Biochemist: Which surface of the target, an 8-oxo-dGTP diphosphatase from Bacillota, does this 93-residue minibinder cover?

The target sequence is: MIKVVAAVIRRGQKILICRRPEGKNLAGYWEFAGGKVEEGESKRQALVRECREELGITLSVGAEIFRAVHDYPQYSVDISFFDCTICEGQPVAKEHSRIEWVGADELKDYQFCPADGDLIEILSRGQSGI

The starting binder is: QKEKKITTYKMTIKQGDNIIIFLEREEKEKGKYKALVTIEDEKTGKIIFEGKYNANIKTKEDVKKFILKIYEEFAEEFGDNSPIEKIELEKLN

In silico complex, binder last:
Amino acid sequence: MIKVVAAVIRRGQKILICRRPEGKNLAGYWEFAGGKVEEGESKRQALVRECREELGITLSVGAEIFRAVHDYPQYSVDISFFDCTICEGQPVAKEHSRIEWVGADELKDYQFCPADGDLIEILSRGQSGI
Amino acid sequence: QKEKKITTYKMTIKQGDNIIIFLEREEKEKGKYKALVTIEDEKTGKIIFEGKYNANIKTKEDVKKFILKIYEEFAEEFGDNSPIEKIELEKLN
Repeated sequence: MIKVVAAVIRRGQKILICRRPEGKNLAGYWEFAGGKVEEGESKRQALVRECREELGITLSVGAEIFRAVHDYPQYSVDISFFDCTICEGQPVAKEHSRIEWVGADELKDYQFCPADGDLIEILSRGQSGI
Repeated sequence: QKEKKITTYKMTIKQGDNIIIFLEREEKEKGKYKALVTIEDEKTGKIIFEGKYNANIKTKEDVKKFILKIYEEFAEEFGDNSPIEKIELEKLN
């Protein structure tokens, strides 16, 4: 079981999305910033650490809004998504090939990693009731 | 061949305020189920958490244990370890 965290980073009505860099699996696909939870750290600590590394920002981490377990032949992934805002800094693409601020109604225009599909649907359908 | 059936459970947890949790269960293979769990803020009616899982949750007792595990993990992430006062589980269909 691999534990992964990802941030739904909001600014106004916009959500920050990130494009995976060249040389990685699913290069060019879009995702939310995050990464693996390391031994000895909480999910929230991992998310703050990853977003500092990837984007150069300090997150204010809110509620966990979505969690999914994905079973693959060789391993399972337990992904937790957290509502977040930026406490300090301006995001820059330190590790991603591109970052963009998009409205929830624009999310379906982007090719996201398959594991994110359920979250995209949730975020897109709730734009009037978020 | 088999008619697809989704069984829905509602758990009410009293922990100061009431917390409402729904679990929708669909059997995909013998003994293997997909579960959609939602946590609702009773005061606003707003869904505050959604989770999708694969689980072996055949009986009502399995469902009860599973929902409580998910809720306790959700609550622990925010440091809320207040004792649960009452649990009520009902099958809706």

Structural biologist: Mainly an exposed strand and the helices beside it. The binder's fourth strand pairs, backbone to backbone, with target Ile65, Arg67 and Val69, while its first helix reaches target Lys43 and Arg44. Every structure and effect we discuss is computed, not measured.

Biochemist: Does Phe49Trp+Lys52Arg+Tyr53Val make it a weaker binder?

Structural biologist: Yes, far weaker by prediction. In the starting strand, Phe49 rests against target Glu64 and Arg67, Lys52 forms a salt bridge with target Asp118, and Tyr53 covers target Arg67 and Val69. The mutant cannot be placed reliably, and no single mutation can be blamed.

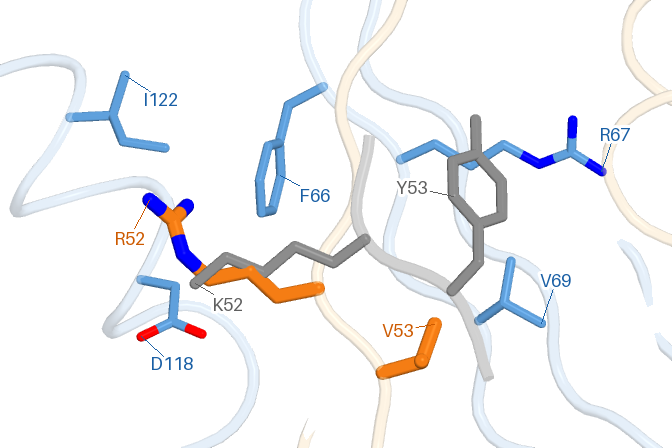
Lys52Arg+Tyr53Val, with old side chains in gray, new ones in orange, and target residues including Arg67, Val69 and Asp118 in blue. In every panel, a dashed line is a polar contact in that particular model; the description keeps to bonds found in a majority of the models.

Biochemist: Does Glu50Leu show enhanced affinity over the starting design?

Structural biologist: No, predicted affinity is greatly diminished. Binder Glu50 pairs with the target strand, lies against target Phe66 and Ile122, and forms a salt bridge with target Arg125. Leucine might seem suited to those hydrophobic neighbors, but no dependable complex emerges to explain the loss.

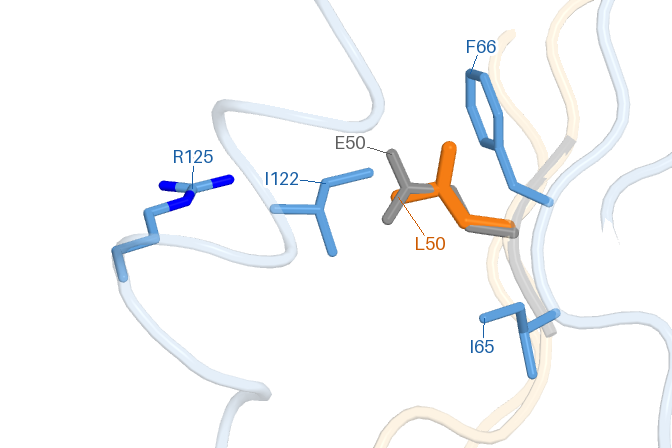
Glu50Leu beside target Phe66, Ile122 and Arg125.

Biochemist: Is the Glu73Leu+Glu77Gln mutant a poorer binder than the start?

Structural biologist: Yes, it is predicted to be poorer. In the binder's first helix, Glu73 forms a salt bridge with target Arg67, and Glu77 meets target Lys43 and Arg44. Removing two acids near these basic residues may cost attraction, though the mutant's placement is uncertain.

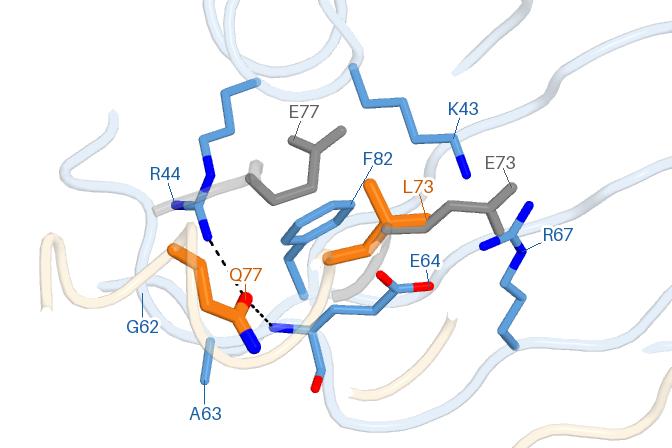
Glu73Leu+Glu77Gln with target Lys43, Arg44, Glu64 and Arg67.

Biochemist: Should Glu50Thr be considered a gain-of-binding mutation?

Structural biologist: No, it is modelled as neutral, so the starting design stays. Threonine keeps the strand pairing and the contacts with target Phe66 and Ile122 but loses the salt bridge to target Arg125, which therefore seems dispensable.

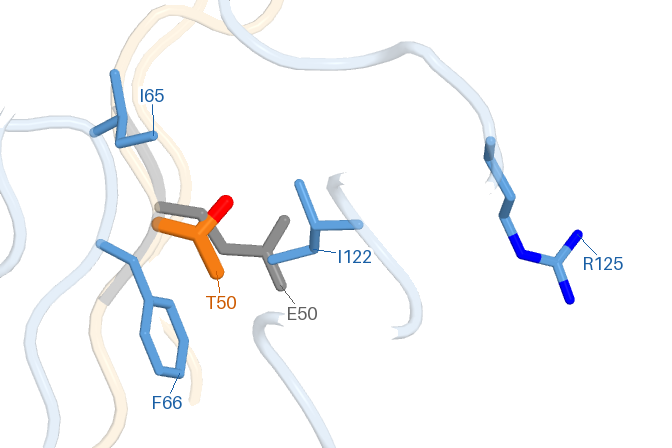
Glu50Thr beside target Phe66, Ile122 and Arg125.

Biochemist: How do you rate Gly51Ile for binding?

Structural biologist: Very harmful, the prediction says. Binder Gly51 sits within the pairing strand and only grazes target Arg67. The mutant has no trustworthy bound arrangement; perhaps there is no room for a side chain here.

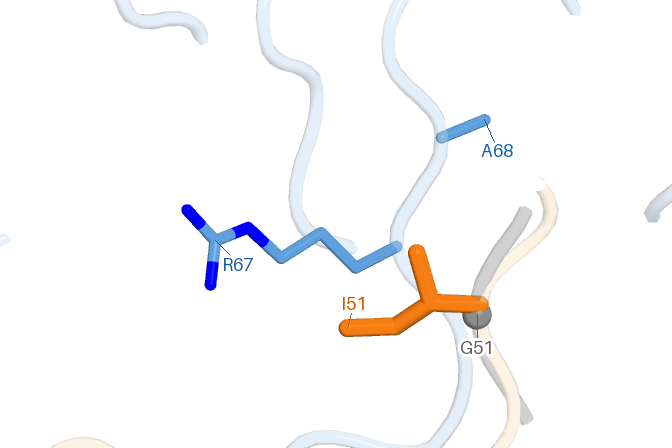
Gly51Ile laid onto the earlier design's pose, near target Arg67 and Ala68.

Biochemist: Does Phe78Gln weaken binding?

Structural biologist: No, predicted binding is far stronger, and this becomes the best design so far. On the binder's first helix, phenylalanine touches target Arg44, Gly62 and Ala63, whereas glutamine touches only Ala63. A flexible polar group may suit this spot better than a bulky ring, but the contacts alone don't explain the gain.

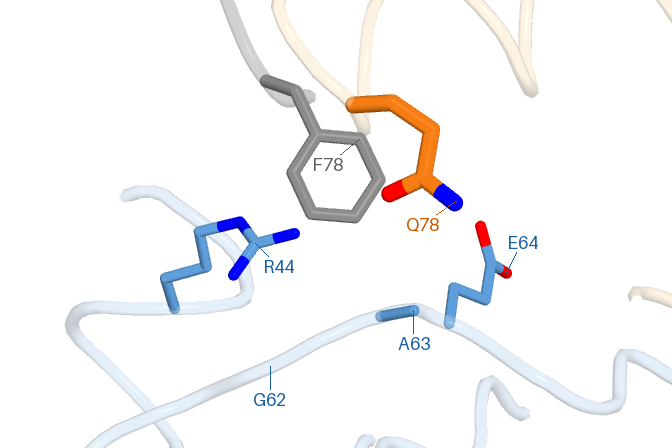
Phe78Gln near target Arg44, Gly62 and Ala63.

Biochemist: With Phe78Gln carried forward, does Glu50Val+Tyr53Phe enhance affinity?

Structural biologist: Yes, computed affinity is greatly enhanced, and both mutations are kept. Binder Val50 gives up the salt bridge but retains the strand pairing and its hydrophobic partners, target Phe66 and Ile122. Binder Phe53 covers target Arg67 and Val69 as tyrosine does. The binder's preceding loop also engages target Gly129, through Lys46 packing and an Ile47 backbone hydrogen bond. Valine's preference for strands may help, but neither mutation can take the credit alone.

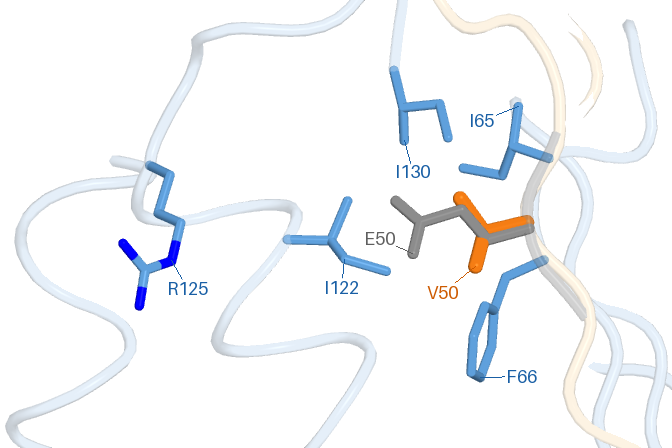
Glu50Val with target Phe66, Ile122, Arg125 and Ile130.

Biochemist: Is Lys52Gln+Glu73Lys a poorer binder than the best design so far?

Structural biologist: Yes, it is expected to be far poorer. The mutations remove the charges that pair with target Asp118 and Arg67, and the new lysine could repel that arginine. This is inference, since the mutant finds no convincing position on the target.

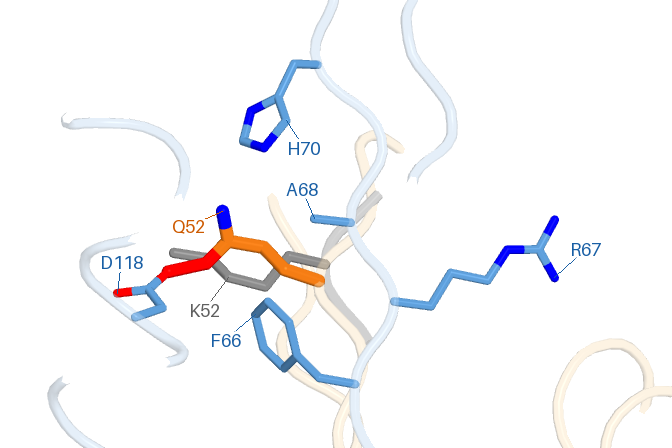
Lys52Gln near target Phe66, His70 and Asp118.

Biochemist: Does Lys52Leu alone count as a gain of binding?

Structural biologist: No, predicted binding is about the same. Leucine preserves the backbone hydrogen bonds to target Arg67 and Val69 and lies against target Phe66 and Asp118. The added nonpolar contact may offset the lost salt bridge.

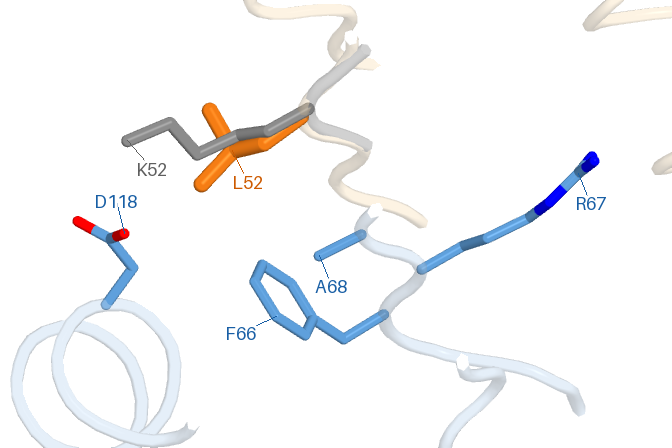
Lys52Leu beside target Phe66, Arg67 and Asp118.

Biochemist: What is your rating of Lys52Leu+Glu77Gln+Asn81Tyr?

Structural biologist: Most likely neutral, going by the prediction. Binder Leu52 nestles against target Phe66, Ala68 and Asp118. Binder Gln77 loses the salt bridge that glutamate now makes with target Arg44, but keeps the backbone hydrogen bond to it. At binder loop position 81, neither side chain makes lasting contact.

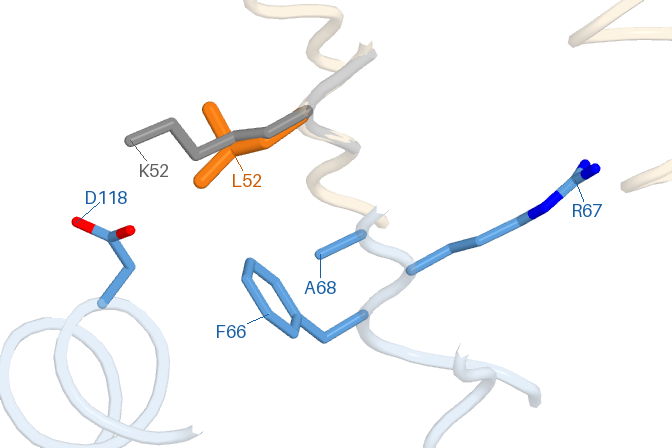
Lys52Leu with target Phe66, Ala68 and Asp118.

Biochemist: Does Phe49Tyr+Lys52Arg+Glu73Leu make the binder weaker?

Structural biologist: Yes, much weaker as modelled. It adds a hydroxyl to the ring against target Glu64 and Arg67, enlarges the partner of target Asp118, and removes the acid paired with target Arg67. With no reliable complex, these effects cannot be separated.

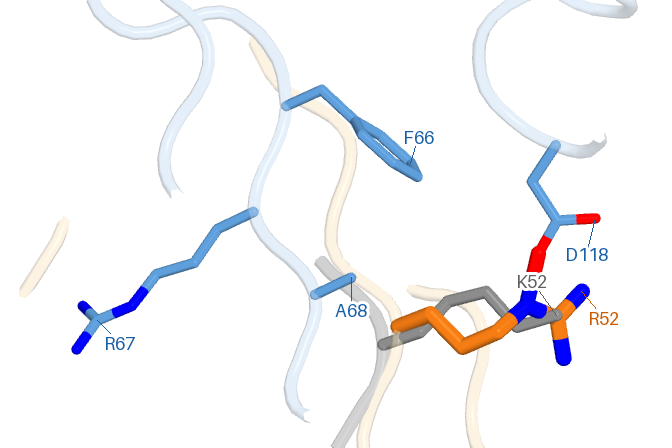
Lys52Arg near target Phe66, Ala68 and Asp118.

Biochemist: Does Lys52Val+Asn54Lys show higher affinity than the best design so far?

Structural biologist: No, predicted affinity is comparable. Valine, like leucine, keeps the strand paired and touches target Phe66 and Asp118. Binder Lys54 merely brushes target Asp71, where asparagine makes a hydrogen bond, so that bond appears optional. The backbone bond from binder Ile47 shifts from target Gly129 to Ser128.

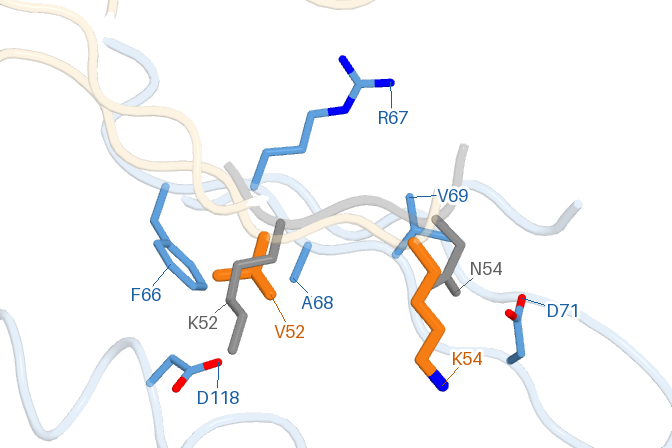
Lys52Val+Asn54Lys with target Phe66, Asp71 and Asp118.

Biochemist: Is Ile47Tyr+Phe74Ile+Glu77Gln a poorer binder?

Structural biologist: Yes, far poorer in the prediction. Binder Tyr47 loses the backbone bond to target Gly129, while binder Lys46 and Gln78 let go of target Gly129 and Ala63, respectively. Binder Ile74, like phenylalanine, hardly reaches target Glu64, and binder Gln77 trades the contacts with target Lys43, Arg44 and Phe82 for hydrogen bonds to Glu64. Both loop and helix seem disturbed.

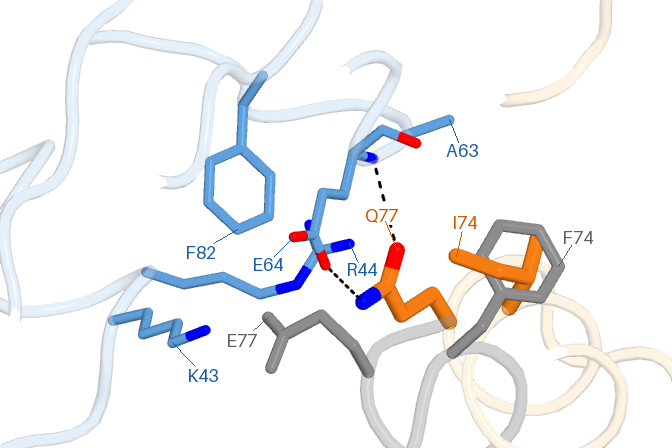
Phe74Ile+Glu77Gln near target Lys43, Arg44, Glu64 and Phe82.

Biochemist: Should Val50Met+Lys52Ile be called a gain-of-binding mutant?

Structural biologist: No, the computed effect is neutral. Both residues maintain the strand pairing. Methionine still meets target Phe66 and Ile122 and extends to Ile130, while isoleucine touches target Phe66 and Asp118 without a salt bridge. Since methionine fits, size alone seems unlikely to explain the Glu50Leu result.

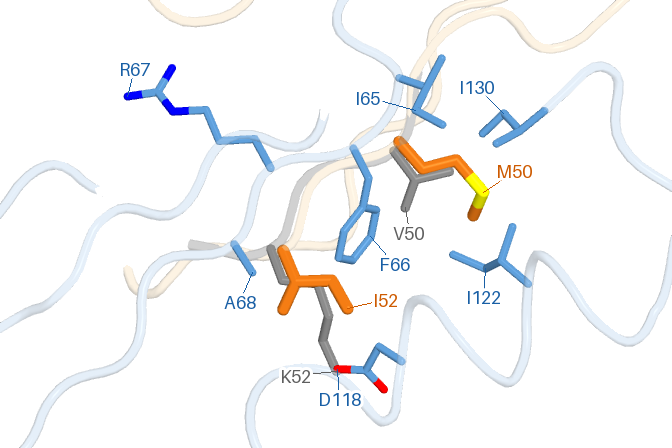
Val50Met+Lys52Ile with target Phe66, Asp118, Ile122 and Ile130.

Biochemist: How would you rate Ile47Val+Glu73Arg+Phe74His?

Structural biologist: It is predicted to be very harmful. It shortens the loop residue beside target Ser128, puts a positive charge opposite target Arg67, and changes the ring near target Glu64. Repulsion between the arginines is plausible but unproven, as the binding mode is unresolved.

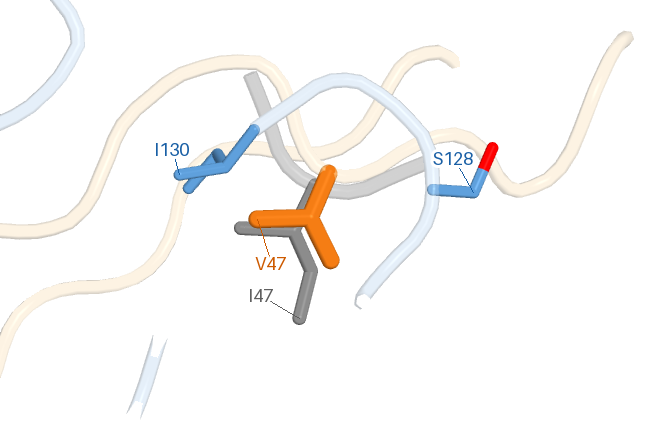
Ile47Val beside target Ser128 and Ile130.

Biochemist: Does Gly51Glu weaken the binder's hold?

Structural biologist: Yes, the expected loss is large. Glycine has only a glancing contact with target Arg67, and although glutamate could in principle pair with that arginine, no credible complex appears. A charged and a hydrophobic replacement both fare badly, suggesting a need for glycine's small size or backbone freedom.

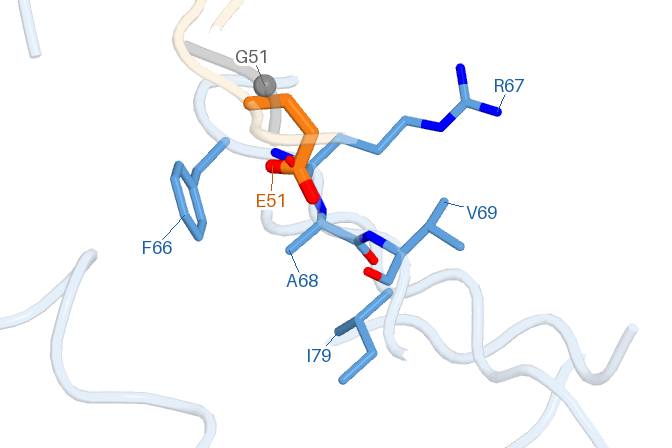
Gly51Glu laid onto the earlier design's pose, near target Arg67, Ala68 and Val69.

Biochemist: Is affinity enhanced in Lys46Gln+Ile47Tyr+Glu77Tyr?

Structural biologist: No, modelled affinity falls sharply. The two binder loop residues lose their contacts with target Ser128 and Gly129. Binder Tyr77 hydrogen-bonds to target Lys43 and keeps the backbone bond to target Arg44, but lacks the salt bridge and the contact with target Phe82. Either region could be responsible.

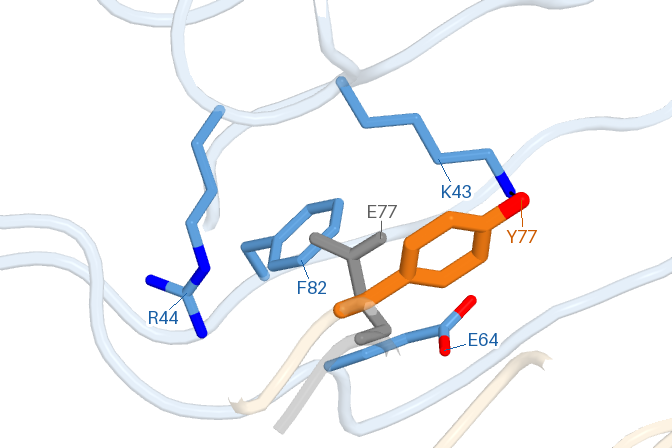
Glu77Tyr with target Lys43, Arg44, Glu64 and Phe82.

Biochemist: Is Leu36Lys+Phe74Trp+Glu77Gln a poorer binder than the best design so far?

Structural biologist: No, it is predicted to bind better, and all three mutations are carried forward. Where phenylalanine scarcely meets target Glu64, binder Trp74 presses against it and hydrogen-bonds to its backbone, as the indole NH allows. Binder Gln77 loses the salt bridge but keeps the backbone bond to target Arg44 and touches target Lys43, Glu64 and Phe82. Binder Phe49 gains contact with target Phe66, while position 36, in the binder's third strand, stays out of the interface. Tryptophan is an appealing explanation, but no mutant isolates it.

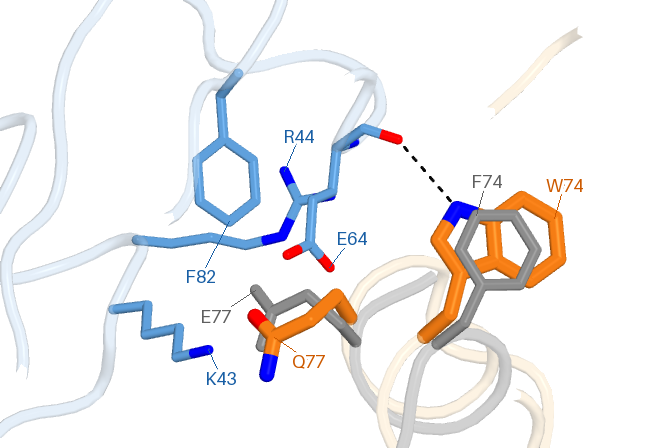
Phe74Trp+Glu77Gln near target Lys43, Arg44, Glu64 and Phe82.

Biochemist: On that design, is Gln77Ser a gain-of-binding mutation?

Structural biologist: No, it is neutral by prediction, so glutamine stays. Serine gives up the packing against target Lys43, keeps the backbone bond to Arg44 and the contact with Phe82, and hydrogen-bonds to target Glu64. A small polar side chain seems sufficient.

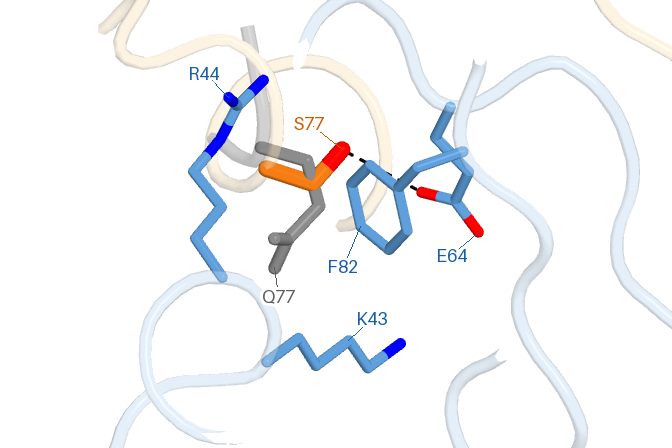
Gln77Ser with target Lys43, Arg44, Glu64 and Phe82.

Biochemist: Which design is best overall?

Structural biologist: The one carrying Leu36Lys+Glu50Val+Tyr53Phe+Phe74Trp+Glu77Gln+Phe78Gln. It is predicted to bind far better than the start, with a confidently modelled interface.

Its sequence is: QKEKKITTYKMTIKQGDNIIIFLEREEKEKGKYKAKVTIEDEKTGKIIFVGKFNANIKTKEDVKKFILKIYEEWAEQQGDNSPIEKIELEKLN

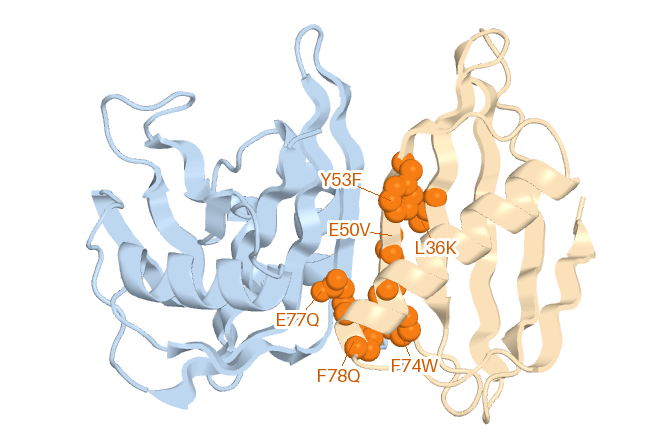
The whole final complex, with the target pale blue, the binder pale orange, and side chains that differ from the start as orange spheres.

Biochemist: So what does this target want from a binder?

Structural biologist: The predictions favor a strand that pairs with target Ile65, Arg67 and Val69 through binder positions 50 and 52, with glycine between them and phenylalanines at 49 and 53. Binder position 50, facing target Phe66 and Ile122, accepts valine, methionine, threonine or glutamate in the designs where they appear. Position 52 takes lysine or an aliphatic side chain.

On the binder's helix, they favor Glu73 opposite target Arg67, Trp74 against target Glu64, a polar residue at 77, and glutamine over phenylalanine at 78, the one gain traced to a single mutation. In the binder's loop, Lys46 and Ile47 hold the target's tail.

The clearest things to avoid in the binder are leucine at 50 and replacing Gly51. Changing its Ile47, Phe49 or Glu73 also accompanies a predicted loss every time, though always alongside other mutations.